User: What chemical problem does this site on the Cyanovirin-N domain-containing protein from Aspergillaceae pose for a nanobody?

Expert: It spans strands and neighboring loops, mixing isoleucines and tyrosines with polar and charged groups. A binder has to cover the greasy patches while satisfying any polar groups it buries. All structures and binding effects discussed here are computed, not measured in a laboratory.

User: Here are the sequences, each numbered sequentially, without an antibody numbering scheme.

Target: MRFTSTFLILAAAMGAIAAPNAEPVQLEARDERISVDICSGVNLGNCINIGIYTQHQCYNLNGSPVNDNVKSVRIPNGYRCRFWDSTKCNGGGTGDIQAPGNNNINGGSLSSIKCYKN

Starting nanobody: QVQLQESGGGLVQAGGSLRLSCATSTHLSGINEMAWFRQAPGKEREFVAVLDFIAGKTDYANSVKNRFTISRDNAKNTVYLQMNSLKPEDTAVYYCAARLFPLSGYSASEFDNWGQGTQVTVSS

Call the best design so far the template. What happens on changing the binder's Asn32 to Pro, in CDR1?

Expert: The variant ranks lower. Asn32 only grazes the target's Tyr59, and proline finds no lasting contact. In CDR3, the binder's Phe101 also loses the target's Pro65, and its Pro102 loses Ile52. Proline's rigid backbone may disturb the adjacent loop.

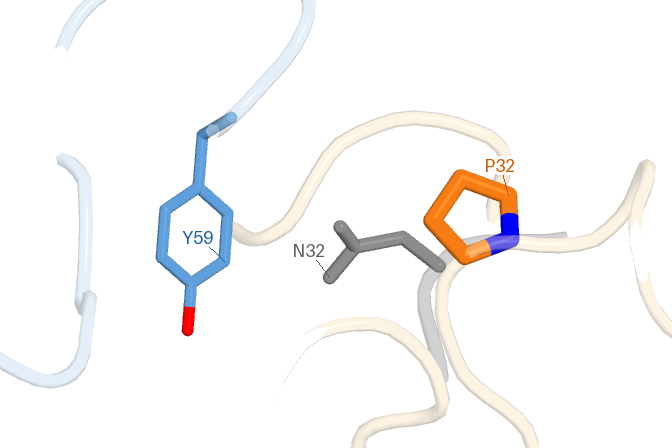
Asn32 to Pro near the target's Tyr59, with the old side chain gray, the new one orange and target residues blue. Only one of the repeated predictions is pictured each time, with dashes for its possible hydrogen bonds; only those that persist from model to model count as bonds in the text.

User: What about Ile54 to Asn, in CDR2?

Expert: The modelled interaction gets weaker. Isoleucine rests against the target's Gln57 and Tyr59, while asparagine keeps only Tyr59. A polar amide probably covers this surface less well than a branched hydrocarbon.

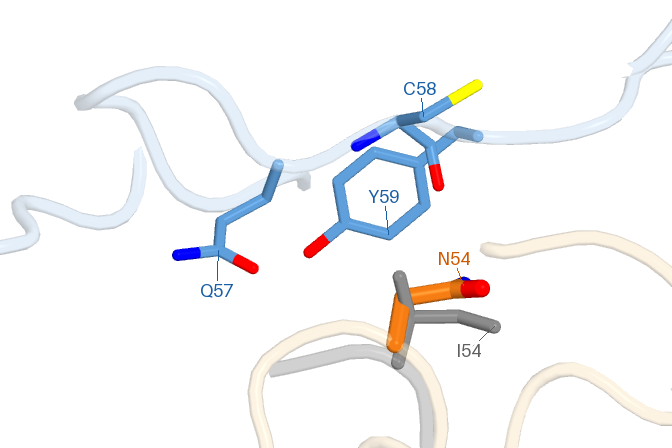
Ile54 to Asn beside the target's Gln57, Cys58 and Tyr59.

User: And Leu103 to Gln, in CDR3?

Expert: This is predicted to be very harmful. Both residues hydrogen-bond to the target's Arg33 through their backbone, though the binder's neighboring Ser104 loses its packing against the target's Ile50. The contacts hardly explain so large a drop.

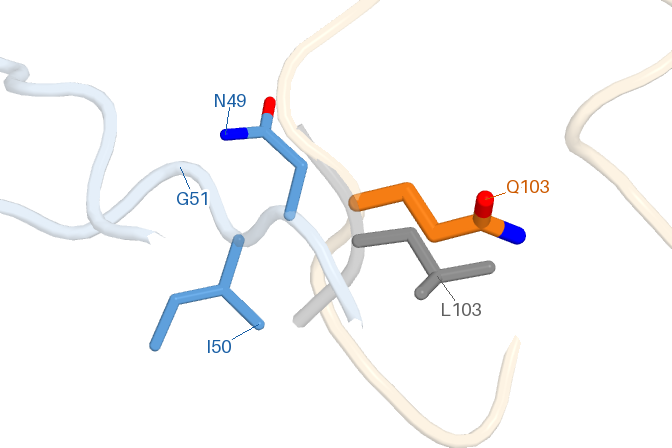
Leu103 to Gln near the target's Asn49, Ile50 and Gly51.

User: How does Pro102 to Lys fare?

Expert: It ranks far lower. Proline lies against the target's Ile52 and Tyr59 and makes a backbone-to-backbone hydrogen bond with Gly51. The lysine variant cannot be placed reliably, so its contacts are unknown. A long, charged chain plausibly fits this hydrophobic spot badly.

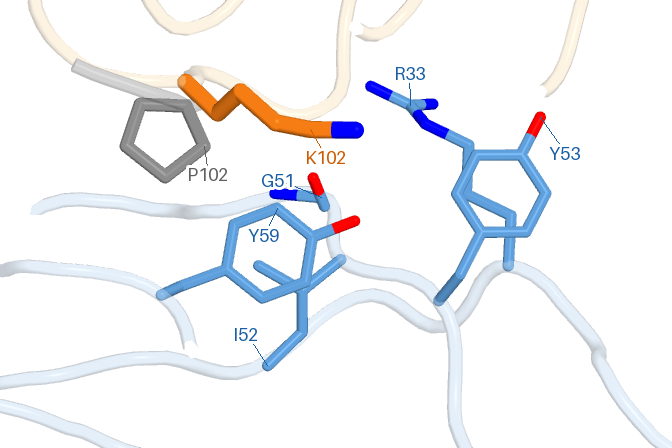
Pro102 to Lys, laid onto the template's pose, with the target's Arg33, Gly51, Ile52, Tyr53 and Tyr59.

User: What about a small side chain there, Pro102 to Ala?

Expert: The modelled interaction becomes much weaker. Alanine keeps the bond to the target's Gly51 and the contact with Tyr59, but loses Ile52. Together with the lysine result, this suggests that proline's ring matters, both filling the space and stiffening the loop.

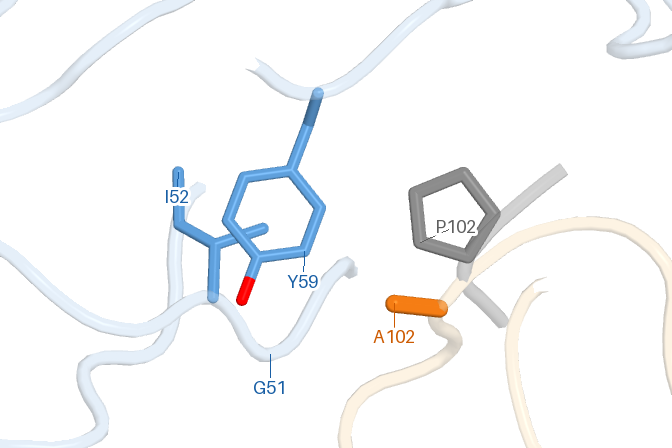
Pro102 to Ala with the target's Gly51, Ile52 and Tyr59.

User: What does Ala55 to Gly do in CDR2?

Expert: It is predicted to be very harmful. Alanine nestles against the target's Tyr53 and Gln57, whereas the glycine variant has no dependable placement. Removing the methyl group may cost both a snug fit and some loop rigidity.

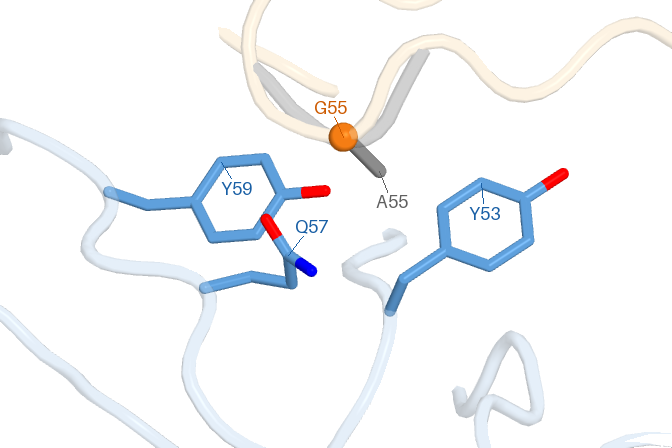
Ala55 to Gly, laid onto the template's pose, with the target's Tyr53, Gln57 and Tyr59.

User: And the isomer swap, Ile54 to Leu?

Expert: That variant ranks lower. Leucine keeps the target's Gln57 and Tyr59 and adds Cys58, but the binder's Asp52 stops packing against Tyr59, and its Phe101 loses Pro65. Hydrophobicity alone seems insufficient, since moving the branch point may shift the surrounding fit.

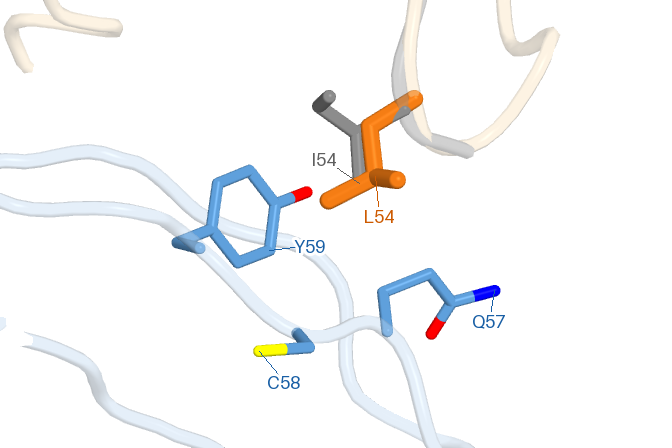
Ile54 to Leu with the target's Gln57, Cys58 and Tyr59.

User: What comes of Phe101 to Ala?

Expert: The modelled interaction weakens. The phenyl ring spans the target's Ile48, Ile50, Leu61, Ser64 and Pro65, while alanine reaches only Ser64. The binder's Pro102 picks up Ile50, which apparently cannot make up for the uncovered hydrophobic surface.

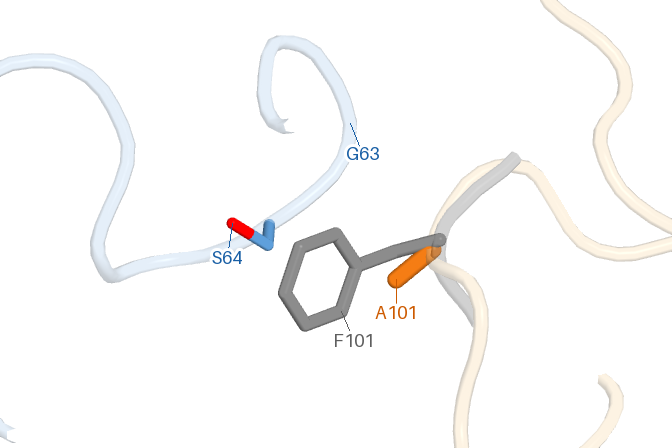
Phe101 to Ala, with the old binder laid onto the new pose, near the target's Gly63 and Ser64.

User: How about Ser104 to Ala?

Expert: This variant ranks higher and becomes the template. Alanine retains the backbone hydrogen bonds to the target's Arg33 and Asn49, and still sits against Asn49 and Ile50. Only serine's side-chain hydrogen bond to Asn49 goes. That bond may not repay the cost of stripping water from the hydroxyl, so a methyl group could suit the spot better.

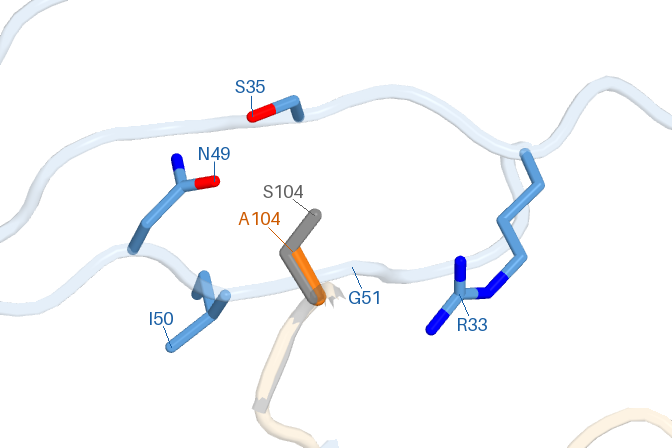
Ser104 to Ala with the target's Arg33, Ser35, Asn49, Ile50 and Gly51.

User: With Ala104 in place, what does Ile54 to Asn do?

Expert: It is again predicted to be harmful. Asparagine holds on to the target's Tyr59 but gives up Gln57, so the preference for isoleucine carries over to this template.

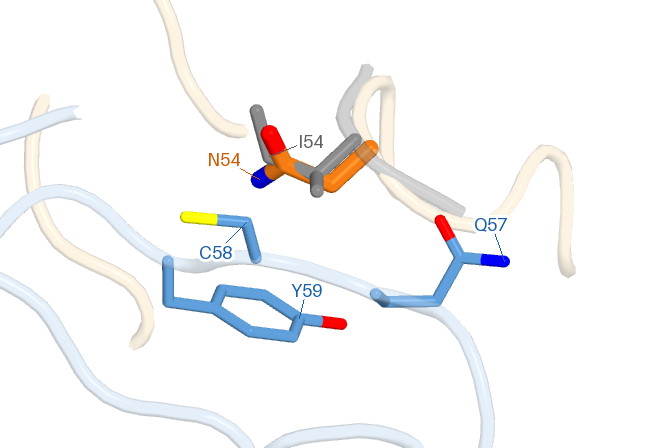
Ile54 to Asn on the Ala104 template, with the target's Gln57, Cys58 and Tyr59.

User: And Ala55 to Gly on this template?

Expert: It ranks far lower here too. Glycine loses the target's Tyr53 and merely brushes Gln57, while the binder's Pro102 loses Ile52. This supports the idea that the methyl group helps seat the wider interface.

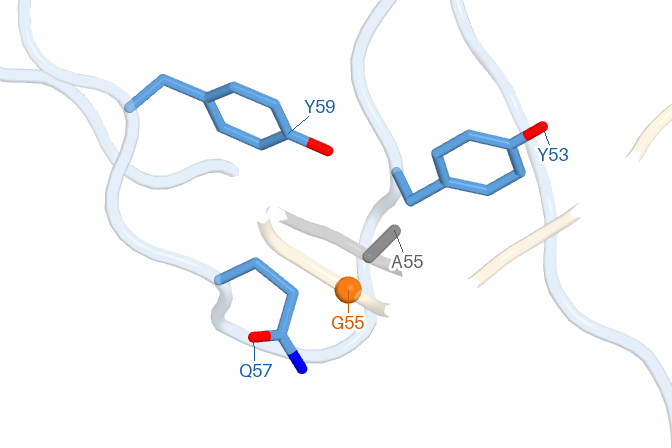
Ala55 to Gly on the Ala104 template, with the target's Tyr53, Gln57 and Tyr59.

User: What is the effect of Phe101 to Tyr?

Expert: The modelled interaction gets stronger, and the substitution joins Ala104 in the template. Tyrosine keeps the target's Ile48, Ser64 and Pro65, trading Ile50 and Leu61 for Gly63. Meanwhile the binder's Pro102 gains Ile50 and its Ile54 gains Cys58. No hydrogen bond appears for the new hydroxyl, so the benefit may come from keeping an aromatic ring while the surrounding packing improves.

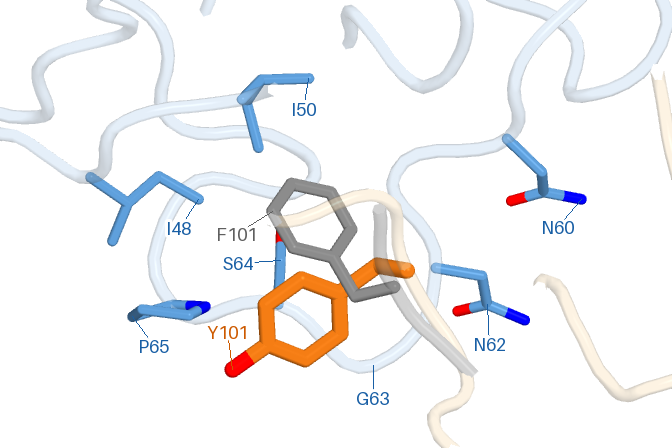
Phe101 to Tyr with the target's Ile48, Ile50, Asn60, Asn62, Gly63, Ser64 and Pro65.

User: Back in CDR1, what about Asn32 to His?

Expert: The variant ranks lower. In this template, Asn32 leans on the target's Tyr59. Histidine instead touches Asn60 and hydrogen-bonds to its backbone, while the binder's Ile54 loses Cys58. The new bond seems not to offset the lost packing.

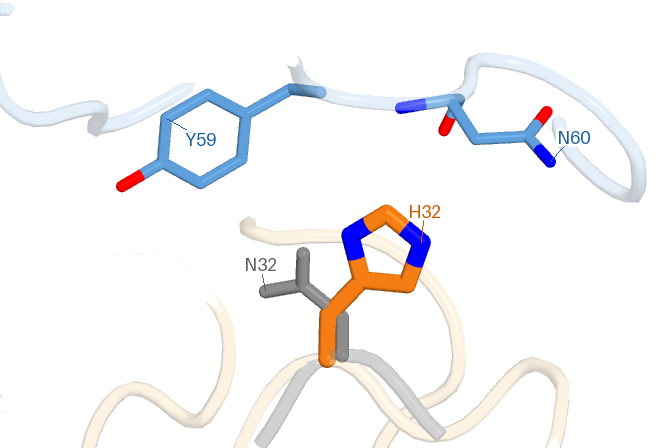
Asn32 to His with the target's Tyr59 and Asn60.

User: And Ile54 to Val?

Expert: It is predicted to be harmless, ranking about the same, so the template keeps isoleucine. Valine retains the target's Gln57 and Tyr59, although Cys58 drops away and the binder's Pro102 loses Ile50. Unlike leucine and asparagine, valine shares isoleucine's branching at the beta carbon, which may be the shape this position needs.

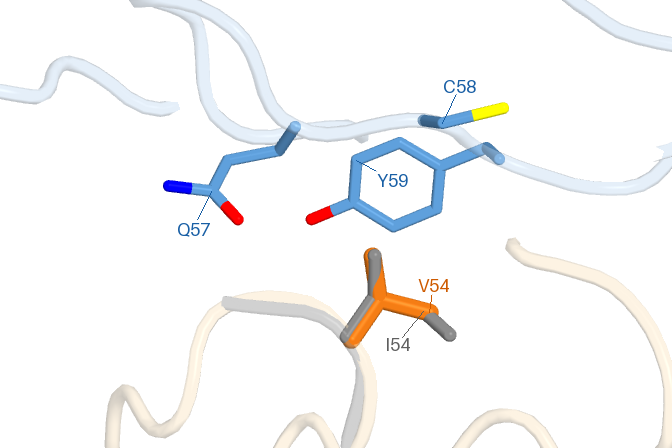
Ile54 to Val with the target's Gln57, Cys58 and Tyr59.

User: What happens with Leu103 to Asn?

Expert: The modelled interaction gets much weaker. The backbone bond to the target's Arg33 survives, but the binder's Asn32 loses Tyr59, its Ile54 loses Cys58 and its Pro102 loses Ile50. Since both amides fare badly here, leucine's hydrophobic side chain may support the loop's shape, though the contacts do not establish that.

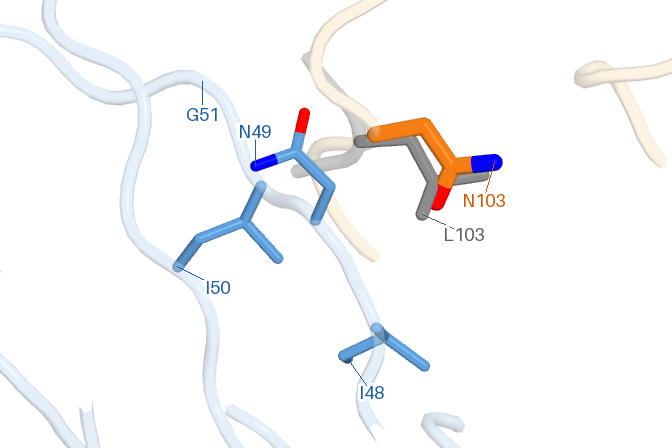
Leu103 to Asn near the target's Ile48, Asn49, Ile50 and Gly51.

User: Which design comes out best overall?

Expert: The one carrying Ser104 to Ala and Phe101 to Tyr. It ranks higher than the start, and its interface is predicted with confidence.

Final nanobody: QVQLQESGGGLVQAGGSLRLSCATSTHLSGINEMAWFRQAPGKEREFVAVLDFIAGKTDYANSVKNRFTISRDNAKNTVYLQMNSLKPEDTAVYYCAARLYPLAGYSASEFDNWGQGTQVTVSS

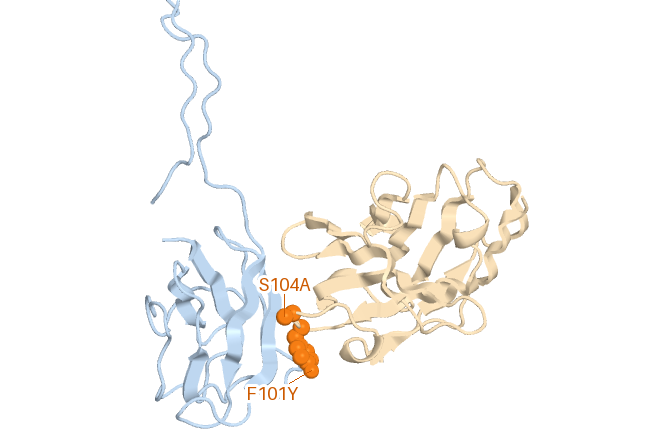
The whole final complex, with the target pale blue, the binder pale orange and the side chains that differ from the start as orange spheres.

User: So what does this target want from a binder?

Expert: The predictions favor a CDR3 that bonds through its backbone to the target's Arg33, Asn49 and Gly51, with largely nonpolar side chains around those bonds. Binder position 101 needs an aromatic ring against the target's Ile48 and Pro65, with tyrosine the best of those tried. Proline suits 102, leucine 103 and alanine 104.

Around the target's Tyr53, Gln57 and Tyr59, they favor isoleucine or valine at binder position 54, alanine at 55 and asparagine at 32. In the final model, the binder's Asp52 also hydrogen-bonds to Tyr59 and its Tyr106 to Arg33, while its Glu33 and Lys57 form salt bridges with the target's Arg33 and Asp31, respectively. No variant tests those binder residues, or its Arg99, which sits near the like-charged Arg33.

The predictions argue most strongly against replacing Pro102, putting amides at 103 or placing glycine at 55. They also disfavor alanine at 101, asparagine or leucine at 54, and proline or histidine at 32.